User: The target is an E2 ubiquitin-conjugating enzyme, or possibly one domain of it, and the design is a 66-residue minibinder.

Target sequence: MWLSVNNVLLPTCHSVFLILRLQEDPPVGVSGAPSENNIMQWNAVIFGPEGTPFEDGTFKLVIEFSEEYPNKPPTVRFLSKMFHPNVYADGSICLDILQNRWSPTYDVSSILTSIQSLLDEPNPNSPANSQAAQLYQENKREYEKRVSAIVEQSWNDS

Starting binder: DGVRLMRYYGKYSLRDLVIALERAEREGDVRKMQVIAYLQYKKSTSDDDKRRAFELVLEYTILLSQ

The two are predicted to dock like this:
Amino acid sequence: MWLSVNNVLLPTCHSVFLILRLQEDPPVGVSGAPSENNIMQWNAVIFGPEGTPFEDGTFKLVIEFSEEYPNKPPTVRFLSKMFHPNVYADGSICLDILQNRWSPTYDVSSILTSIQSLLDEPNPNSPANSQAAQLYQENKREYEKRVSAIVEQSWNDS
Amino acid sequence: DGVRLMRYYGKYSLRDLVIALERAEREGDVRKMQVIAYLQYKKSTSDDDKRRAFELVLEYTILLSQ
């Protein structure tokens, strides 16, 4: 049924089929959707967890699937400005399930839930932002101030 | 700005947020719509209502990026 949808020549039928399946039958708790012009690129949103410095933050992300999905993980990047020990300045995320602990059984929801959990529980073994990692360990008040600023910025970013 | 909107609408009940969203839609104020949708998500107790509100937040976030 889905191999010739939209008369688009696709990199692999299997990868495209799985991505189209996500679009037509989104997983429970869906927080992302394909971009209008590219089904291999999704827009997503993560809310900062309640009871954390990230609370009420509305953080936008982009997810980019490759032709090797689901055998290789998608790339996931924050588009919103972020201040977190495991998030690089360019928004890329140091998270094991997006790297060596990837499983083809993970869907968009499990990926986003894991990133949301990472916001609350930074991993000290994967520092991506040394200033955030240092403040998290040594000056929680300043860490939380910096996080509060990016939370407010998330409400104003487009 | 988003800080003022969160503070202002954060006090609204779910019923009042529905009315406020309809007004924001008529005004075409996508930032206001996004803030109201987030608050509907936060205050809803039903999984279905939370999912619907989250989808609105995503839609409005995409619109604000254009």

What does the binding site look like?

Advisor: The target's strands supply Val30 to Ala33, Asn43 to Val45, Phe47, Asp56, Thr58 and Lys60. Its loops add Pro26 to Gly29, Glu55, Asp157 and Ser158, while Glu152, Trp155 and Asn156 are helical. All structures and binding effects discussed here are computed rather than measured.

User: Does Q34E, in binder helix 3, weaken the interaction?

Advisor: No, the predicted interaction is essentially unaffected. The edit turns a neutral amide into a negative charge, but neither version can be placed reliably on the target, so there are no contacts to compare. The starting binder remains the reference, meaning the best design so far, on which each new mutant is built.

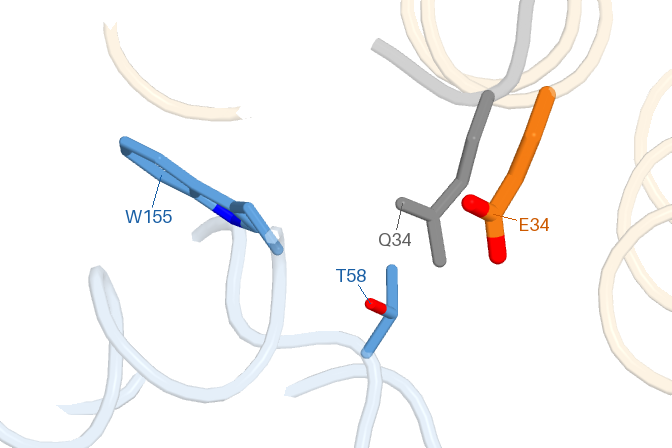
Q34E is shown with target Thr58 and Trp155, with the old side chain in gray, the new one in orange and target residues in blue. Here and below, any dashes link polar atoms that lie close in one sampled model; the text counts only contacts that most of the models share.

User: Is G2W, in helix 1, expected to enhance or reduce affinity?

Advisor: It is expected to reduce it. A bulky ring replaces the binder's flexible Gly2, but the binding arrangement is uncertain before and after, leaving the cause unknown. The edit is dropped.

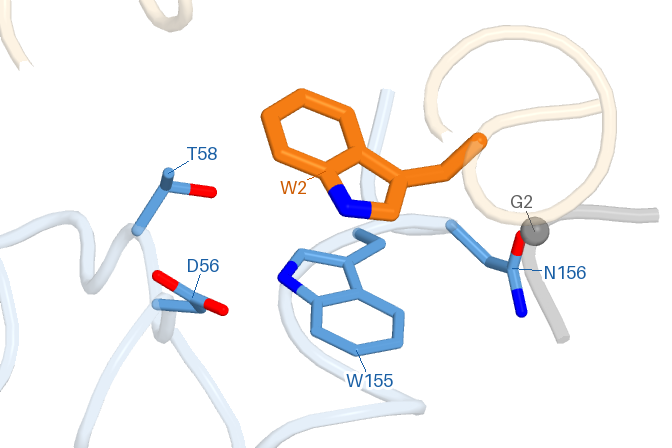
G2W is shown with target Asp56, Thr58, Trp155 and Asn156.

User: Is D1T together with F54W deleterious to binding?

Advisor: Yes, the pair is predicted to be deleterious. It removes an acid from the binder's opening loop and enlarges an aromatic side chain in helix 4. There is still no dependable docking geometry, and neither edit can be singled out. Both are discarded.

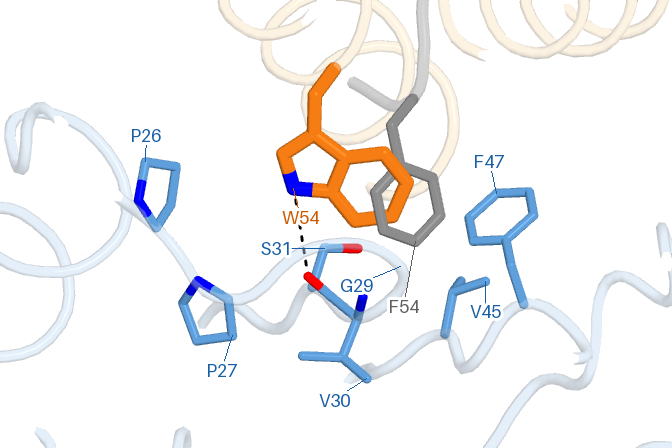
F54W is shown with target Pro26, Val30, Ser31, Val45 and Phe47.

User: Estimate whether R31P, in helix 3, improves, impairs or maintains binding.

Advisor: It likely maintains binding. Proline removes a positive charge and restricts the backbone, but with the binder's placement unresolved, this says little about what the position needs. The reference is unchanged.

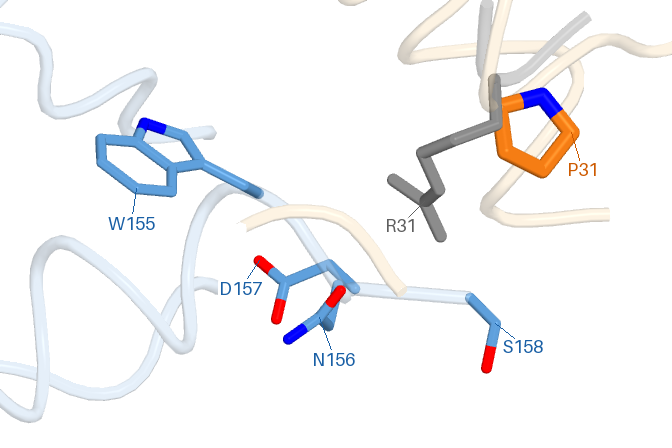
R31P is shown with target Trp155, Asn156, Asp157 and Ser158.

User: Does combining L5Y and T61S weaken the interaction?

Advisor: No, the predicted interaction tightens, and the binder now takes up a well-defined position. Its Tyr5, in helix 1, makes no consistent contact with the target. Its Ser61, in helix 4, keeps threonine's hydroxyl without the methyl group and only grazes target Val45 and Lys60. Such light contacts do not explain the gain, and the credit cannot be divided. Both edits enter the reference.

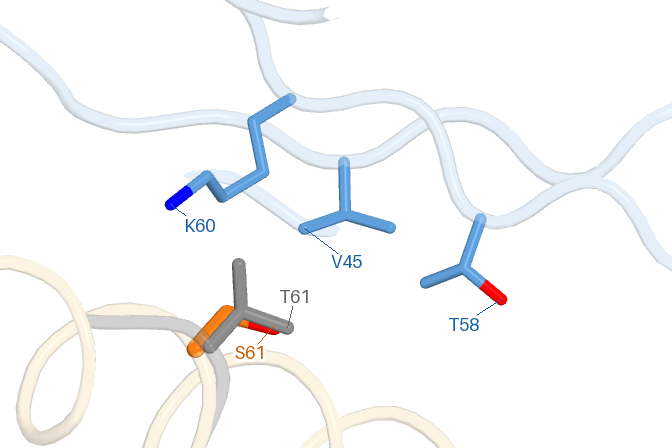
T61S is shown with target Val45, Thr58 and Lys60.

User: Should R4E, in helix 1, be affinity-enhancing or affinity-reducing?

Advisor: It is expected to be enhancing. Neither arginine nor glutamate holds a contact with the target here, so the interface offers no direct explanation. A negative charge near the start of a helix generally suits the helix dipole, which might help the binder hold its shape. R4E is carried forward.

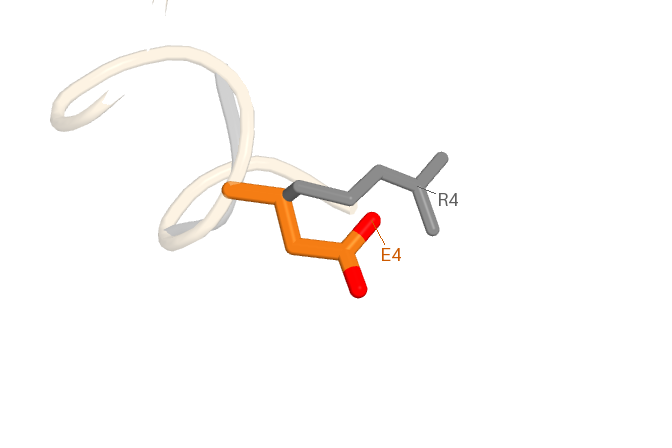
R4E is shown with no target residue near enough to draw.

User: Is M6L, also in helix 1, deleterious?

Advisor: Yes, it is modelled as deleterious. Leucine rests against target Asp56 and Trp155, as methionine does, but the surroundings shift. Binder Gln34, Val35 and Tyr38 gain packing with target Trp155, while binder Val3 loses it. The salt bridge from binder Lys42 to target Glu55 disappears, as does the hydrogen bond from binder Ser65 to the backbone of target Ser158. Flexible methionine may fit this spot better than branched leucine, and Met6 stays.

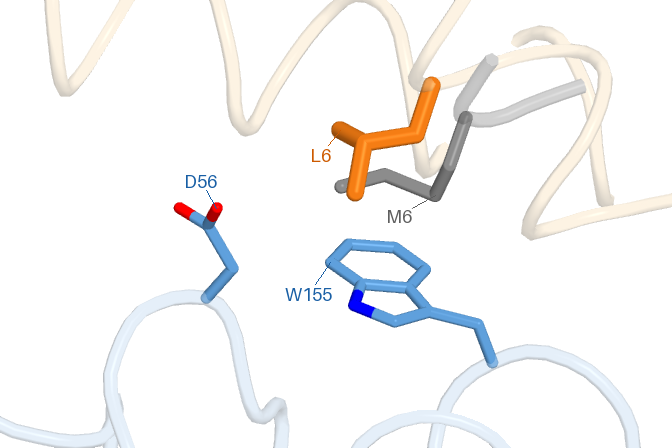
M6L is shown with target Asp56 and Trp155.

User: Would L58T, in helix 4, improve, impair or maintain binding?

Advisor: It likely impairs binding severely. Binder Leu58 lies across the target's strands, against Ser31, Gly32, Ala33, Asn43 and Ala44. Threonine hydrogen-bonds to target Ser31 and packs against that residue and Val45, but loses the rest. These mostly small target residues probably need a longer nonpolar side chain to cover them, and the new hydrogen bond does not seem to compensate. The reference keeps Leu58.

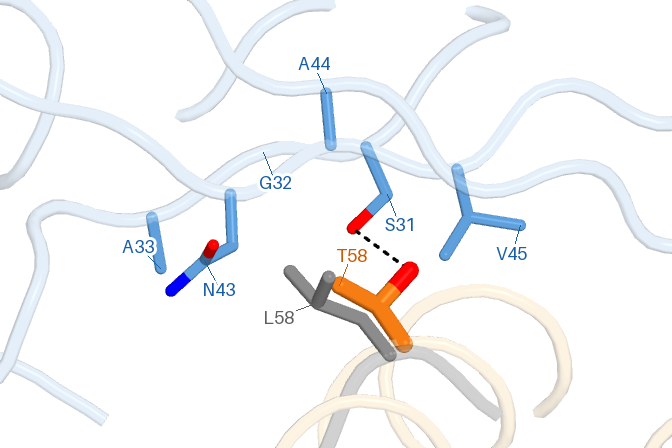
L58T is shown with target Ser31 to Ala33 and Asn43 to Val45.

User: Does Y38N with L58R weaken the interaction?

Advisor: Yes, it greatly weakens the predicted interaction. In the reference, binder Tyr38 in helix 3 leans on target Phe47 and Asp56 and hydrogen-bonds to the latter. Asparagine lacks that ring and reach, while arginine puts a charge where binder Leu58 covers the strands. Either could be costly, but the mutant has no reliable placement to inspect. Neither edit is kept.

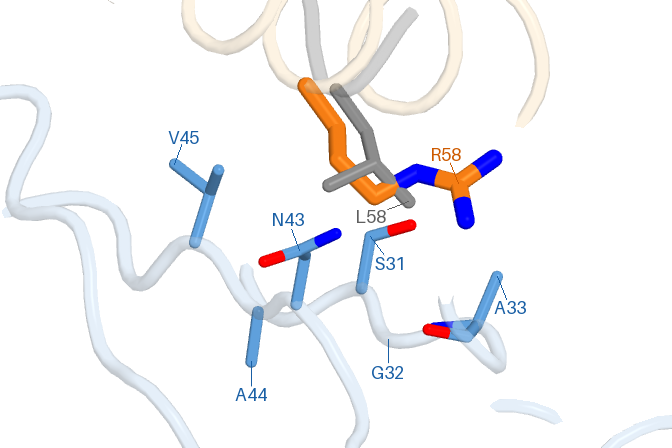
L58R is shown with target Ser31 to Ala33 and Asn43 to Val45.

User: Is K42H plus L58M expected to raise or lower affinity?

Advisor: It is expected to lower it sharply. Binder Lys42, in helix 3, forms salt bridges with target Glu55 and Asp56, which a shorter, mostly neutral histidine would struggle to keep. Methionine preserves the nonpolar character of binder Leu58 but changes its shape. The mutant's docking is uncertain and the two effects cannot be separated. The reference stands.

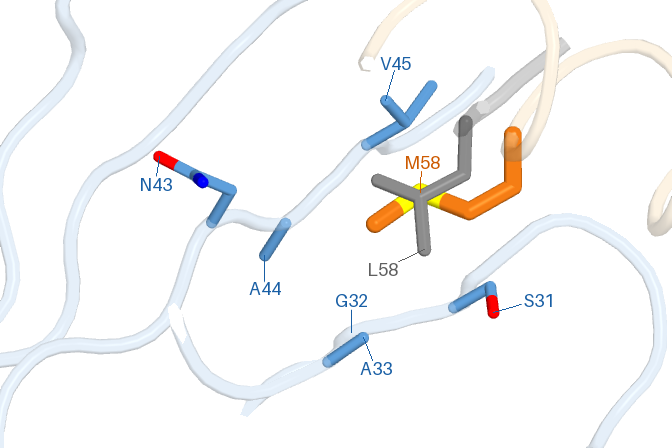
L58M is shown with target Ser31 to Ala33 and Asn43 to Val45.

User: Is R31K deleterious to binding?

Advisor: Yes, it is predicted to be. Binder Arg31 packs against target Trp155, Asn156 and Asp157 and hydrogen-bonds to their backbone. Lysine keeps the bonds to Trp155 and Asp157 but packs only against Asn156. Elsewhere, binder Arg51, Phe54 and Leu58 gain contact with target Pro26, Val30 and Val45, respectively. Keeping the positive charge is apparently not enough to match arginine, though the cost could lie in either the local changes or the wider shift. The edit is dropped.

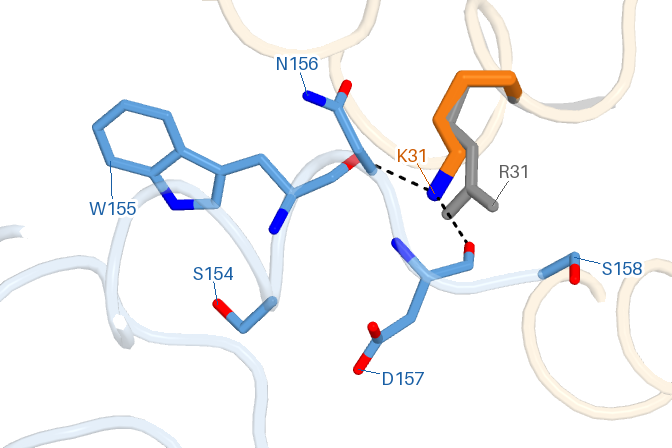
R31K is shown with target Ser154 through Ser158.

User: Estimate the effect on binding of V3H with R31S.

Advisor: The pair likely impairs binding by a large margin. In helix 1, histidine retains the packing of binder Val3 against target Glu152 and Trp155. Serine at binder position 31 keeps only the hydrogen bond to the backbone of target Trp155. The same helix 4 contacts appear as with R31K, and binder Ser65 loses its hydrogen bonds to target Lys60 and Ser158. Either edit could be responsible, and neither is retained.

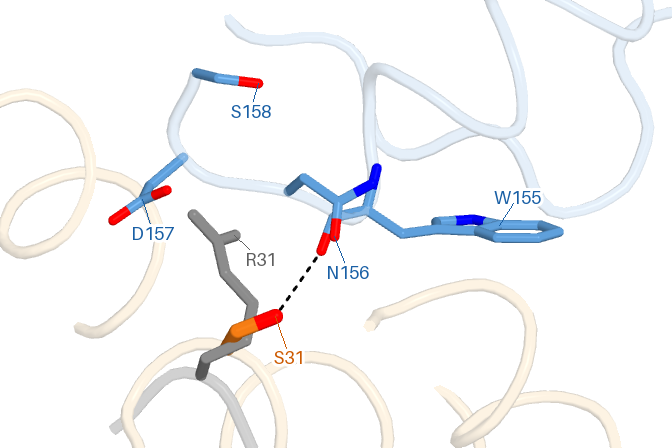
R31S is shown with target Trp155, Asn156, Asp157 and Ser158.

User: Do D1H and L64Y together weaken the interaction?

Advisor: Yes, the computed interaction is much weaker. Binder Asp1 only brushes target Asn156, and binder Leu64, in helix 4, hardly reaches target Asp157 and Ser158. Yet with rings at both positions, the binder no longer docks in a dependable way. The faint original contacts do not account for so large a loss. The reference is unchanged.

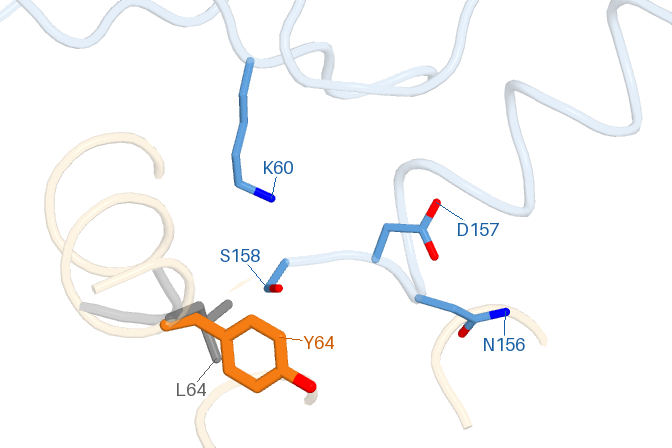
L64Y is shown with target Lys60, Asn156, Asp157 and Ser158.

User: Is D1T with R31D expected to enhance or reduce affinity?

Advisor: It is expected to reduce it. Binder Thr1 skims target Asn156 just as Asp1 does. Aspartate at binder position 31 keeps only a hydrogen bond to the backbone of target Asp157, and binder Ser65 again loses its bonds to target Lys60 and Ser158. An acid may be unwelcome beside the acidic Asp157, although this mutant does not isolate that effect. Both edits are set aside.

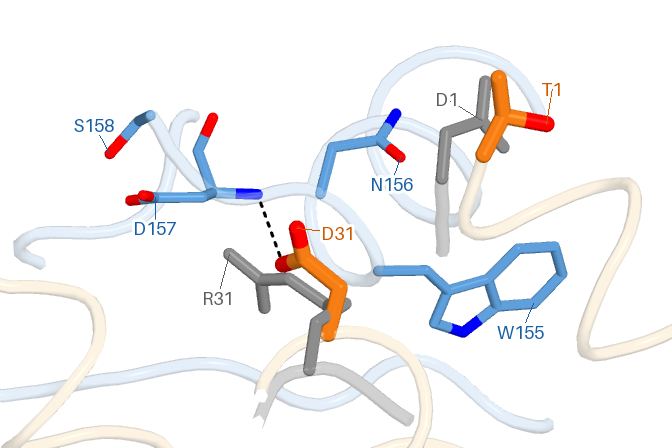
R31D and D1T are shown with target Trp155, Asn156, Asp157 and Ser158.

User: Is M33R, in helix 3, deleterious?

Advisor: No, it is predicted to be neutral. Neither side chain engages the target consistently, which may be why exchanging a nonpolar residue for a charged one matters little. The reference keeps Met33.

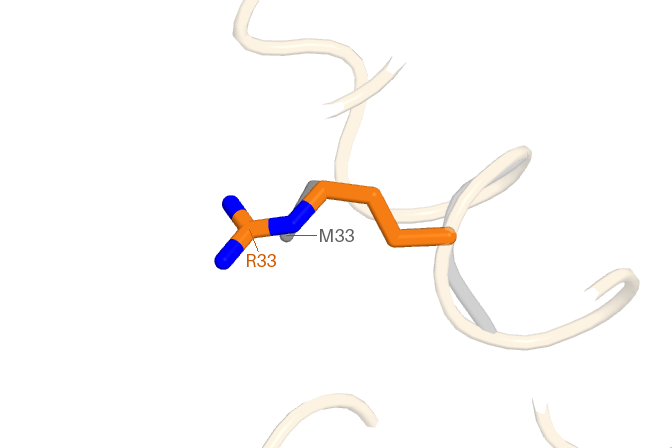
M33R is shown with no target residue near enough to draw.

User: Estimate whether F54A, in helix 4, improves, impairs or maintains binding.

Advisor: It likely improves binding greatly. Binder Phe54 packs against target Ser31, Val45 and Phe47, and its backbone hydrogen-bonds to Ser31. Alanine keeps only the Phe47 contact, and binder Ser65 loses its bonds to target Lys60 and Ser158. However, binder Tyr38 now reaches target Thr58, and binder Tyr41 settles against target Val28 and Gly29. The large ring may have been acting as a wedge, so that removing it lets helix 3 sit more snugly. This mutant becomes the reference.

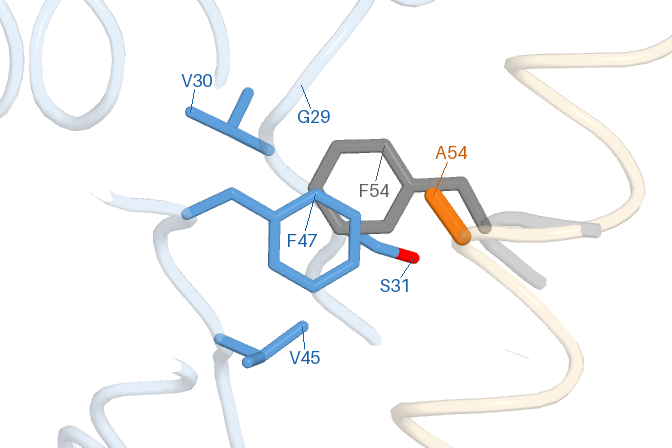
F54A is shown with target Gly29, Val30, Ser31, Val45 and Phe47.

User: Does R31V weaken the interaction?

Advisor: No, the modelled interaction is about the same. Valine gives up arginine's hydrogen bonds to the backbone of target Asn156 and Asp157 and makes only glancing contact with Trp155 and Asn156. Binder Met6 also loses target Asp56. Meanwhile, binder Val3 gains packing with target Glu152, and binder Arg51 forms a salt bridge with target Asp25. These gains may offset the losses, so arginine's hydrogen bonds appear dispensable in this setting. The reference keeps Arg31.

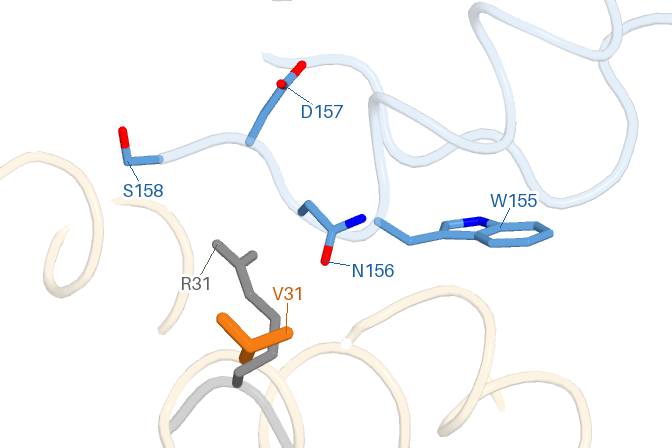
R31V is shown with target Trp155, Asn156, Asp157 and Ser158.

User: Which design comes out best overall?

Advisor: The one carrying R4E, L5Y, F54A and T61S. It is predicted to bind far better than the starting binder, and its interface is modelled with confidence.

Final binder: DGVEYMRYYGKYSLRDLVIALERAEREGDVRKMQVIAYLQYKKSTSDDDKRRAAELVLEYSILLSQ

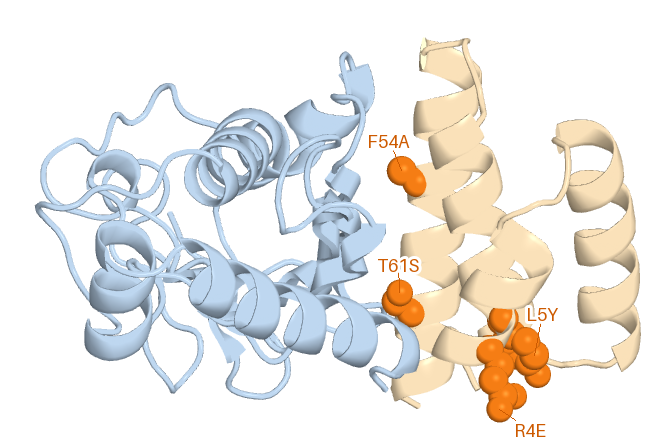
The final complex is shown with the target in pale blue, the binder in pale orange and the side chains that differ from the start as orange spheres.

User: What does this target want from a binder?

Advisor: On helix 4, the predictions favor leucine at position 58, covering target Ser31 to Ala33 and Asn43 to Val45, and a small alanine at position 54, against target Phe47. Single edits support both choices. Around them, binder Val57, Ser61 and Ile62 meet target Phe47, Lys60 and Asn43, respectively, while binder Asp47, Lys50 and Arg51 gather around target Val28.

On helix 3, the favored design places the aromatic Tyr38 and Tyr41 against target Phe47, and the positive Lys42 by target Glu55 and Asp56, though no single edit tests those roles. Binder Val3, Met6 and Arg31 surround target Trp155, and the backbone of binder Gly2 hydrogen-bonds to target Asn156. Methionine is preferred to leucine at binder position 6, while position 31 accepts arginine or, with Ala54 present, valine.

The predictions argue against threonine at binder position 58, lysine at 31, tryptophan at 2 and a bulky ring at 54. They favor the side chain that lets the whole binding face fit, even when that residue itself touches less of the target.